# Side-chain changes in a minibinder for a DUF2147 protein

The target is a DUF2147 domain-containing protein from Alteromonadales: MQSFKYLISALVISSSSSFAQDTKCEISGTWKHADKNAWLEINLTTKTVNVKSHLDNPKANGLTVIKNLKPNWSGQMYNASTGGYVPVRLTFNSCEQLKVTDNGVNILTLNRE

The starting minibinder has 63 residues: MEVEKAGVRLRYRRIGDSDRYLAELTNVRTGKTYPFIQTREEVERVVEAVRAGSPYLFVYDLQ

The two are predicted to dock like this:
């Protein structure tokens, strides 16, 4: 029983490492837009999200949509309706799906390819 | 009011006598139009972006 109680305490620490497990996800790479014929590339070295390919709007290809990604998953996204960059946050439902929010409002949903 | 360059059109009109504008950003090639409400400052920034031929206006389709 003492080792079981100790293992339960270690599992509580493992619950903290469950948060670290989320950081072990392969975030860099290609993500598919949930609703459009478009693919975005997340690059954690450059701290950017770029348009990799947009089949319906190829003039967007290569553009940096989000810049200055921080470890807390904040960043700045270009918003065409304002003509400038706005603060956004990336939140992950899983290693396979993320959402980009502007002041808590979901503006972009991406699925891991 | 309307500006157009490089495949993007912005059409905008003041809402009554308010300080807000009803705006439409159009992809001229596809005809797809994205409506939104802007402040005067936002309208001015988007007008300048259209006049500069900014390719960044095409990212609106992602949102």
């Amino acid at each position: 029983m003492q080792s079981f109680k100790y293992l339960i305490s270690a599992l509580v620490i493992s619950s903290s490492s469950s948060f670290a497990q989320d950081t072990k996800c392969e975030i860099s790479g290609t993500w598919k837009h949930a609703d459009k014929n478009a693919w975005l590339e997340i690059n954690l070295t450059t701290k950017t999200v770029n348009v990799k390919s947009h089949l319906d709007n190829p003039k967007a290809n290569g553009l940096t949509v989000i810049k200055n990604l921080k470890p807390n998953w904040s960043g700045q996204m270009y918003n065409a309706s304002t003509g400038g960059y706005v603060p956004v946050r990336l939140t992950f439902n899983s290693c396979e799906q993320l959402k980009v929010t502007d002041n808590g409002v979901n503006i972009l949903t991406l699925n891991r390819e | 009011m309307e500006v157009e360059k490089a495949g993007v059109r912005l059409r905008y009109r003041r809402i009554g006598d308010s300080d807000r504008y009803l705006a439409e950003l159009t992809n001229v090639r596809t005809g797809k139009t994205y409506p939104f409400i802007q402040t005067r400052e936002e309208v001015e920034r988007v007008v300048e972006a259209v006049r500069a031929g900014s390719p960044y206006l095409f990212v609106y389709d992602l949102q």

The site on the target combines strand residues (including His33, His54 and Tyr78), helical Lys59 and Ala60, and loops carrying Lys36, Asn57, Leu63, Thr64 and the stretch from Ala80 through Thr82. All structures and binding effects here come from computation, not measurement.

Each candidate is compared with the working design, the best so far, and only changes that improve on it carry forward.

## Tyr56 to Pro

What does proline do at position 56, in the binder's second helix?

It is computed to be strongly unfavorable. Tyrosine lies against target Leu63 and Tyr78 and hydrogen-bonds to the Thr64 backbone, while the variant has no reliable pose. Proline cannot donate that bond and may distort the helix.

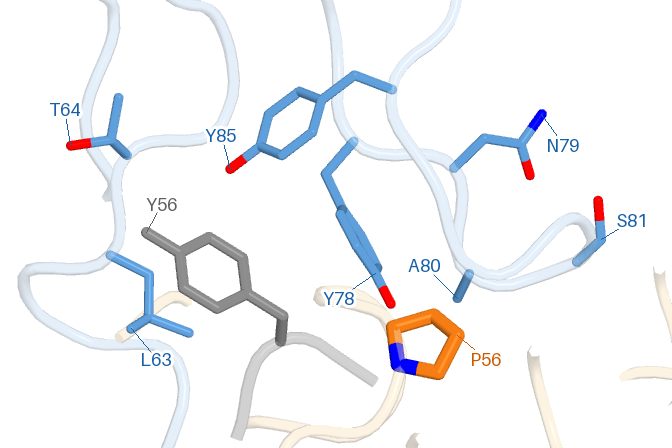
Binder Tyr56 (gray) to Pro (orange), laid onto the earlier pose, with target residues including Leu63, Thr64 and Tyr78 in blue. Only one of the repeated predictions is pictured each time, with dashes for its possible hydrogen bonds; the discussion ignores those that don't recur across predictions.

## Phe58 to Asp

How does aspartate compare with Phe58 in the same helix?

The computed effect is unfavorable. Phenylalanine rests on target Asn57 and Lys59, and its backbone bonds to Asn57. An acid could in principle pair with the lysine, but the variant cannot be placed with confidence.

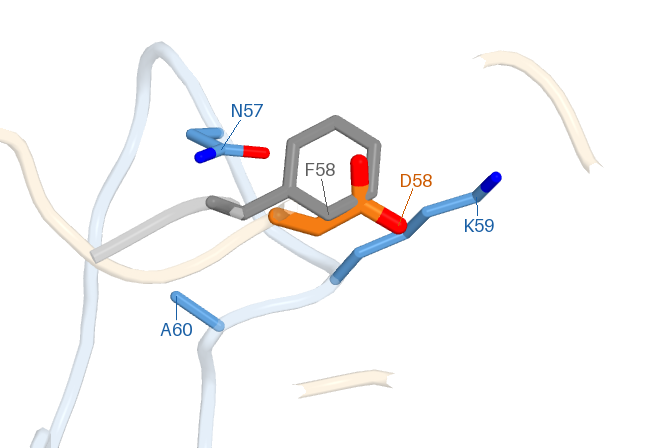
Binder Phe58 to Asp, beside target Asn57, Lys59 and Ala60.

## Gln63 to Tyr

What if the binder's last residue, Gln63, becomes tyrosine?

Predicted binding is essentially unchanged, so glutamine stays. Both residues touch target Met77 and bond to the Tyr78 backbone. The ring also reaches target Asn79 and Ile107, a gain perhaps offset by losing binder Tyr56's hydrogen bond and Asp61's salt bridge.

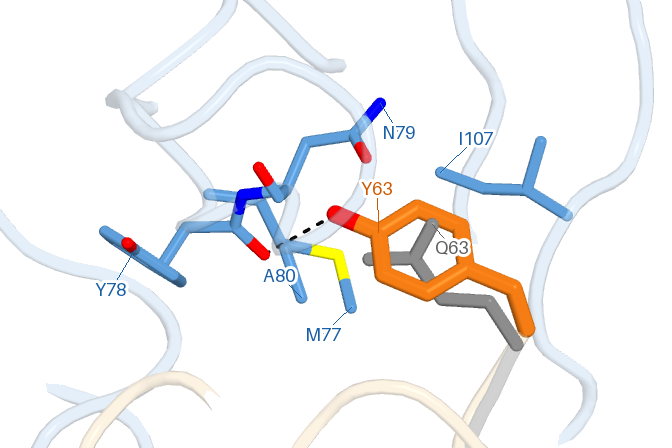
Binder Gln63 to Tyr, near target Met77, Tyr78, Asn79 and Ile107.

## Val59 to Ala

What follows from trimming Val59 to alanine in the binder's second helix?

This is computed to be unfavorable. Valine meets the ring of target Tyr78. Alanine probably supplies too little nonpolar surface there, though its pose is uncertain.

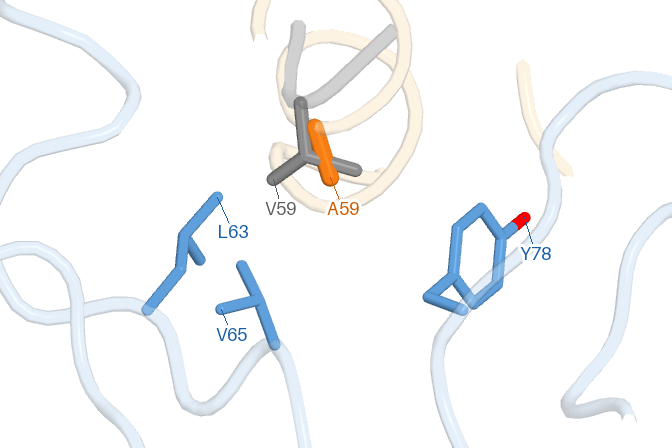
Binder Val59 to Ala, with target Leu63, Val65 and Tyr78.

## Ala49 to Ile

How does isoleucine fare in place of Ala49, in the binder's first helix?

It comes out unfavorable in the computation. Alanine has no consistent target contact and the variant has no dependable pose, so contacts leave the result unexplained.

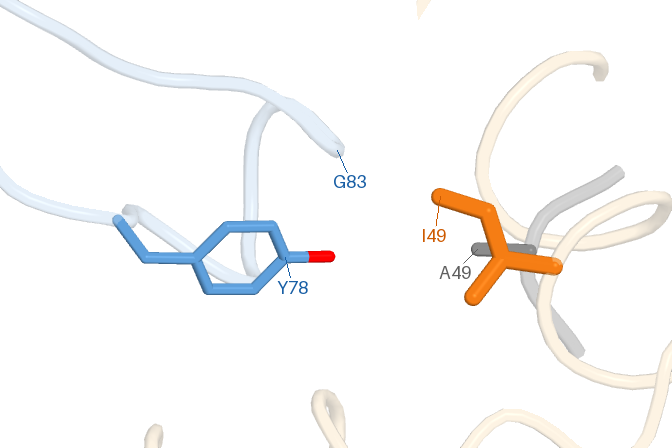
Binder Ala49 to Ile, near target Tyr78 and Gly83.

## Phe36 to Ser

What happens when Phe36, on the binder's fourth strand, becomes serine?

The change is computed to be unfavorable. The ring covers target Ser81, and without it the binder's placement is unclear. Small, polar serine may give up both that contact and support for the fold.

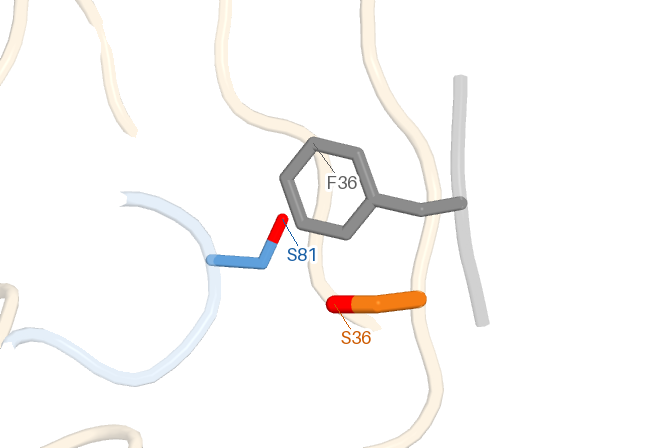
Binder Phe36 to Ser, beside target Ser81.

## Val46 to His

What does histidine do in place of Val46 in the binder's first helix?

Its computed effect is unfavorable. Valine only grazes the target from Ala80 through Gly83. No trustworthy pose emerges for histidine, whose larger ring may fit poorly here.

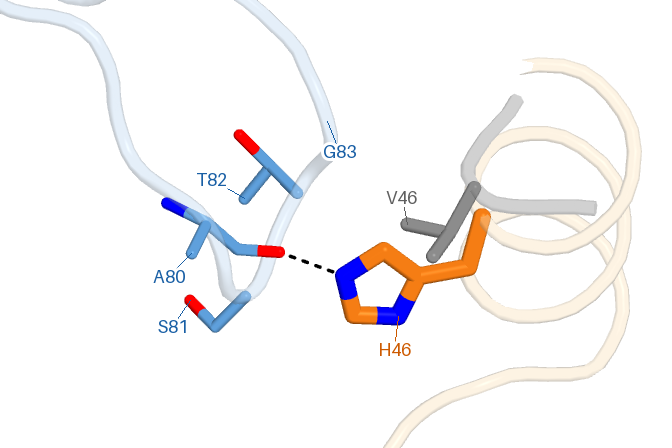
Binder Val46 to His, with target Ala80, Ser81, Thr82 and Gly83.

## Tyr56 to Gln

How does glutamine compare with binder Tyr56?

It is computed to be favorable and enters the working design. Glutamine keeps the bond to target Thr64's backbone and the Tyr78 contact, trading Leu63 packing for a hydrogen bond to Tyr85. A flexible amide may suit these polar partners better.

Binder Leu57 also gains contact with target Tyr78. Meanwhile, binder Pro55 leaves target Leu63, Phe58 stops packing against target Asn57, and Asp61 loses its salt bridge to target Lys36.

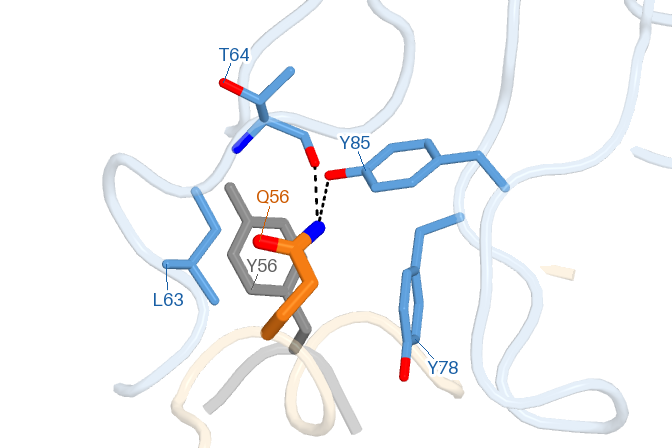
Binder Tyr56 to Gln, among target Leu63, Thr64, Tyr78 and Tyr85.

## Val8 to Ile

What comes of changing Val8 to isoleucine on the binder's second strand?

The computed result is favorable, and Ile8 is kept. Neither residue steadily touches the target, so contacts offer no explanation. The extra carbon might improve packing within the binder.

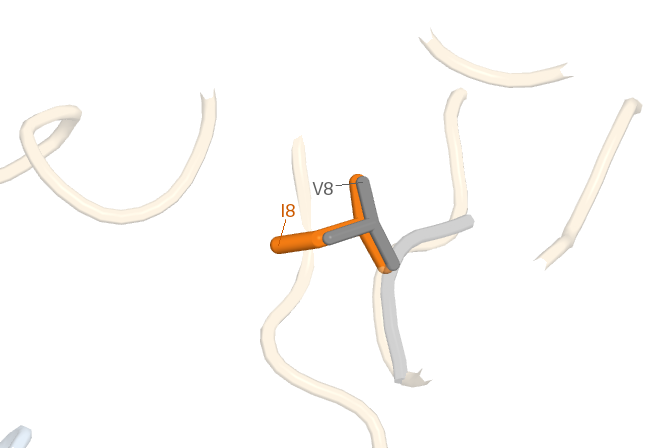
Binder Val8 to Ile, with no target residue close enough to show.

## Phe58 to Gln

What if binder Phe58 becomes glutamine?

The change is computed to be neutral, and phenylalanine stays. Glutamine preserves the backbone bond to target Asn57 and the packing against Lys59 and Ala60, adding a side-chain bond to Asn57. Other contacts come and go, but an aromatic ring seems dispensable here.

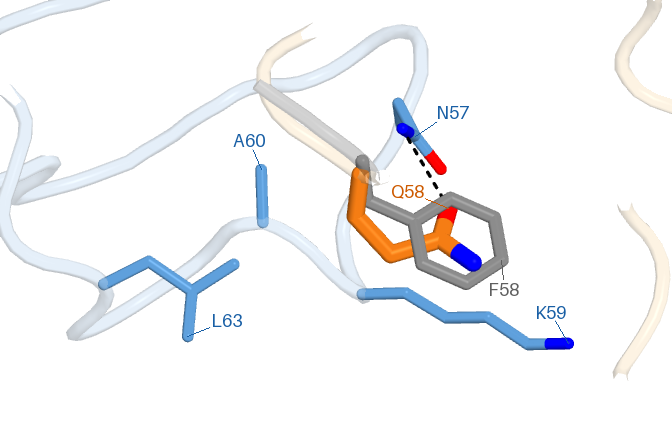
Binder Phe58 to Gln, beside target Asn57, Lys59, Ala60 and Leu63.

## Arg29 to Asp and Glu42 to His

How does the binder fare with aspartate replacing loop residue Arg29 and histidine replacing first-helix Glu42?

Together they are computed to be favorable, and both carry forward. Arginine only brushes target Pro58, whereas aspartate forms a salt bridge with target Lys59. Histidine sits against target Thr82, as glutamate does.

Elsewhere, binder Leu25 meets target Ala80, Val46 meets target Ser81, Gln38 shifts its bond from that serine's backbone to its side chain, and Leu57 leaves target Tyr78. The charge pairing is a plausible cause, but neither change is tested alone.

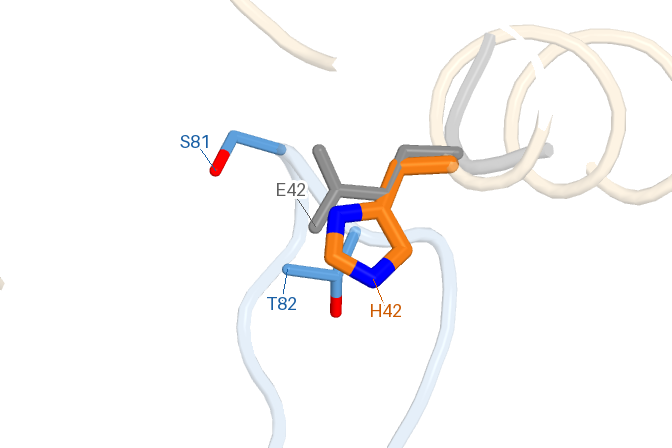
Binder Glu42 to His, beside target Ser81 and Thr82.

## Phe58 to Gln, with Asp29 and His42 present

What does glutamine at binder position 58 do in this setting?

Again the computed effect is neutral, so Phe58 remains. Glutamine holds the same contacts and adds its bond to target Asn57, while binder Asp61 loses its own bond to that residue. A new salt bridge between binder Lys32 and target Asp56 comes with no net gain.

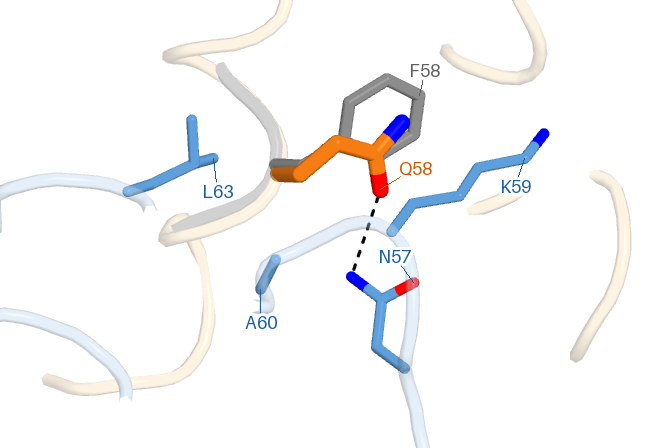
Binder Phe58 to Gln, with target Asn57, Lys59, Ala60 and Leu63.

## Ala49 to Leu

How does leucine compare with binder Ala49?

Predicted binding is about level, and alanine stays. Alanine skims target Tyr78, while leucine reaches target Gly83, as does binder Arg45. Binder Asp61 regains its salt bridge, but Val46 and Val59 lose their packing against the target, so the effects may cancel.

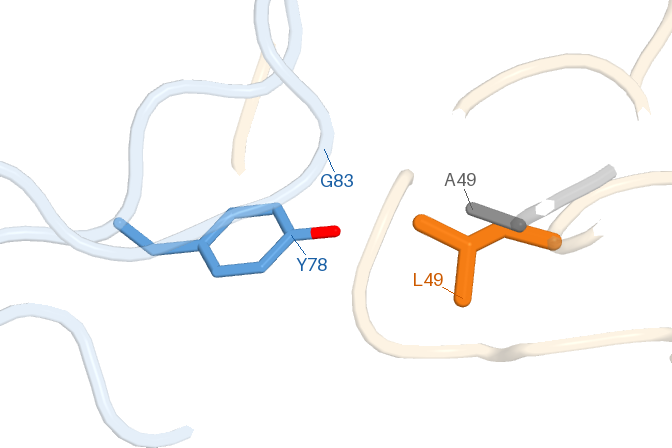
Binder Ala49 to Leu, near target Tyr78 and Gly83.

## Val46 to Leu

What happens when binder Val46 grows to leucine?

This is computed to be strongly unfavorable. Leucine keeps valine's contacts with target Ser81 and Thr82 and adds Gly83, while binder Asp61 loses its bond to target Asn57. Taken with the histidine result, this suggests that there is little room beside the loop.

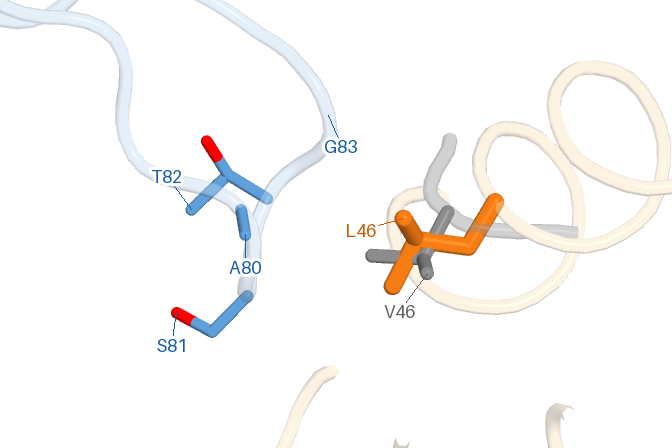
Binder Val46 to Leu, with target Ala80, Ser81, Thr82 and Gly83.

## Phe58 to Pro

What is the effect of proline in place of binder Phe58?

The computation finds it highly unfavorable. Contacts with target Asn57, Lys59 and Ala60 persist and Leu63 is added, but binder Leu25 and Val46 lose their hold on the target's Ala80–Thr82 loop. Proline lacks a backbone NH and may bend the second helix, shifting the binder.

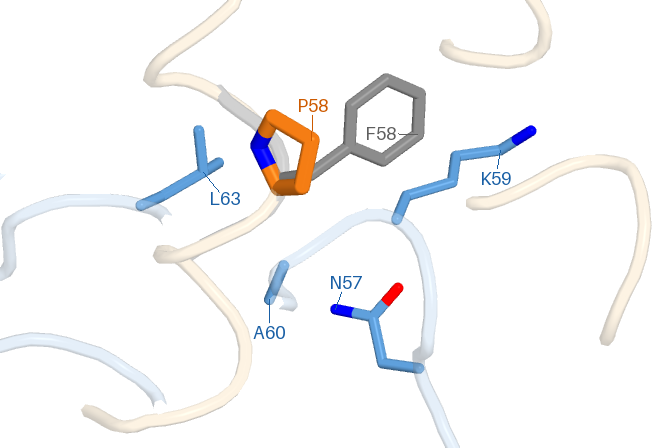
Binder Phe58 to Pro, near target Asn57, Lys59, Ala60 and Leu63.

## Gln38 to Thr

What if threonine replaces Gln38 on the binder's fourth strand?

The result is computed to be unfavorable. Glutamine lies against target Ser81 and bonds to its side chain, whereas threonine only bonds to its backbone. Binder Leu25 also loses target Ala80. The shorter side chain probably covers this loop less well.

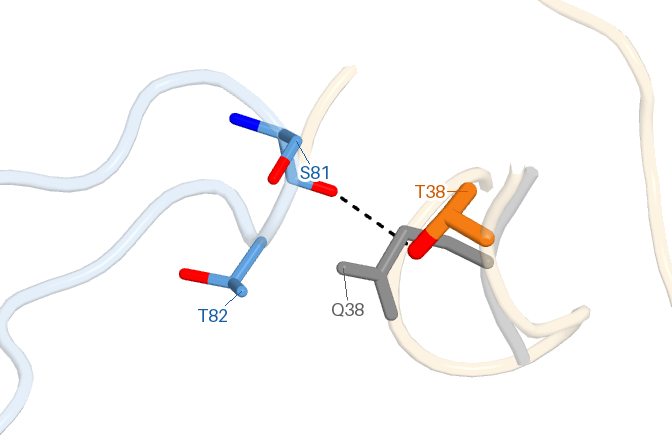
Binder Gln38 to Thr, beside target Ser81 and Thr82.

## Gln56 to Glu and Phe58 to Leu

How do glutamate at binder position 56 and leucine at 58 fare together?

The pair is computed to be unfavorable. Glutamate still touches target Tyr78 but loses the Thr64 backbone bond, presumably because it lacks glutamine's donor group. Leucine retains target Asn57 and Lys59 but loses Ala60. Either change, or both, could be responsible.

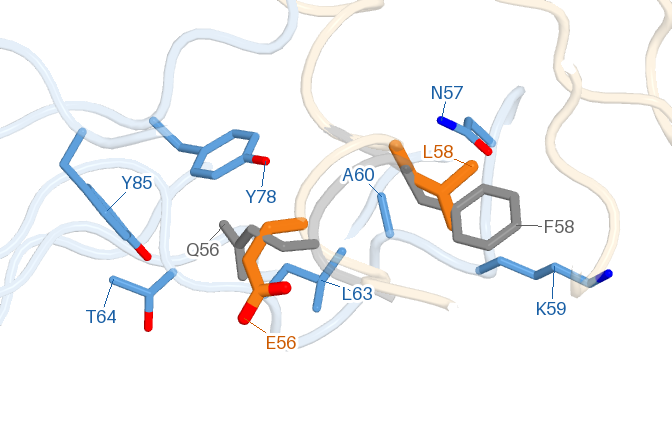
Binder Gln56 to Glu and Phe58 to Leu, near target Asn57, Lys59, Ala60, Thr64 and Tyr78.

## Tyr60 to Phe

What follows when Tyr60, in the binder's second helix, becomes phenylalanine?

The change is computed to be favorable and is kept. Tyrosine only grazes target Asn57 and Ala80, and phenylalanine just Ala80. Binder Asp61 trades its bond to target Asn57 for the Lys36 salt bridge, and binder Gln63 gains a bond to target Ala80's backbone. Removing the hydroxyl may therefore help indirectly.

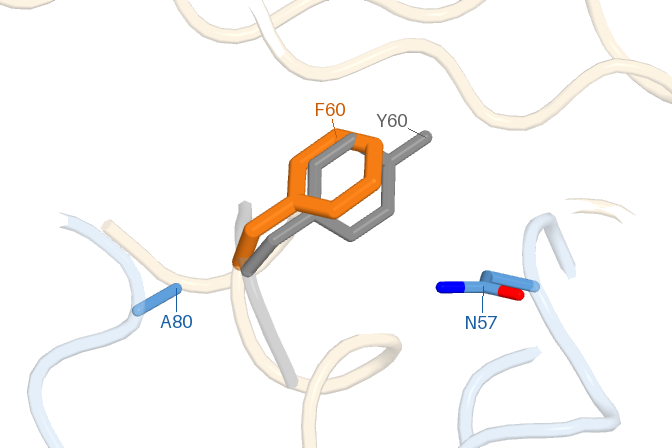
Binder Tyr60 to Phe, near target Asn57 and Ala80.

## The resulting design

Which candidate ranks best overall?

It carries Val8 to Ile, Arg29 to Asp, Glu42 to His, Tyr56 to Gln and Tyr60 to Phe. It is computed to be far more favorable than the start, with a confidently predicted interface.

Its sequence is: MEVEKAGIRLRYRRIGDSDRYLAELTNVDTGKTYPFIQTREHVERVVEAVRAGSPQLFVFDLQ

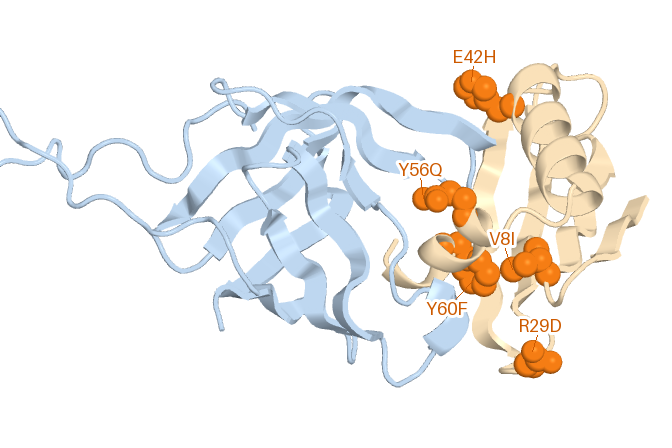
The whole final complex, with the target pale blue, the binder pale orange and side chains that differ from the start as orange spheres.

What does this target want from a binder?

Along the binder's second helix, the predictions favor Gln56, whose amide bonds to target Thr64's backbone, and nonpolar Val59 against target Leu63 and Tyr78. Position 58 accepts phenylalanine or glutamine across target Lys59 and Ala60, and position 60 prefers phenylalanine to tyrosine. Binder Asp61 pairs with target Lys36, and Leu62 rests on target His33 and His54, though neither binder position is varied.

Around the target's Ala80–Thr82 loop, they favor the binder's aromatic Phe36, long polar Gln38 and compact Val46. They also favor Ile8 away from the interface, and the combination of Asp29 near target Lys59 with His42 on target Thr82.

The predictions argue against proline at binder positions 56 and 58, aspartate at 58, Glu56 combined with Leu58, isoleucine at 49, larger residues at 46, and smaller ones at 36, 38 and 59. Added contacts alone do not ensure better predicted binding.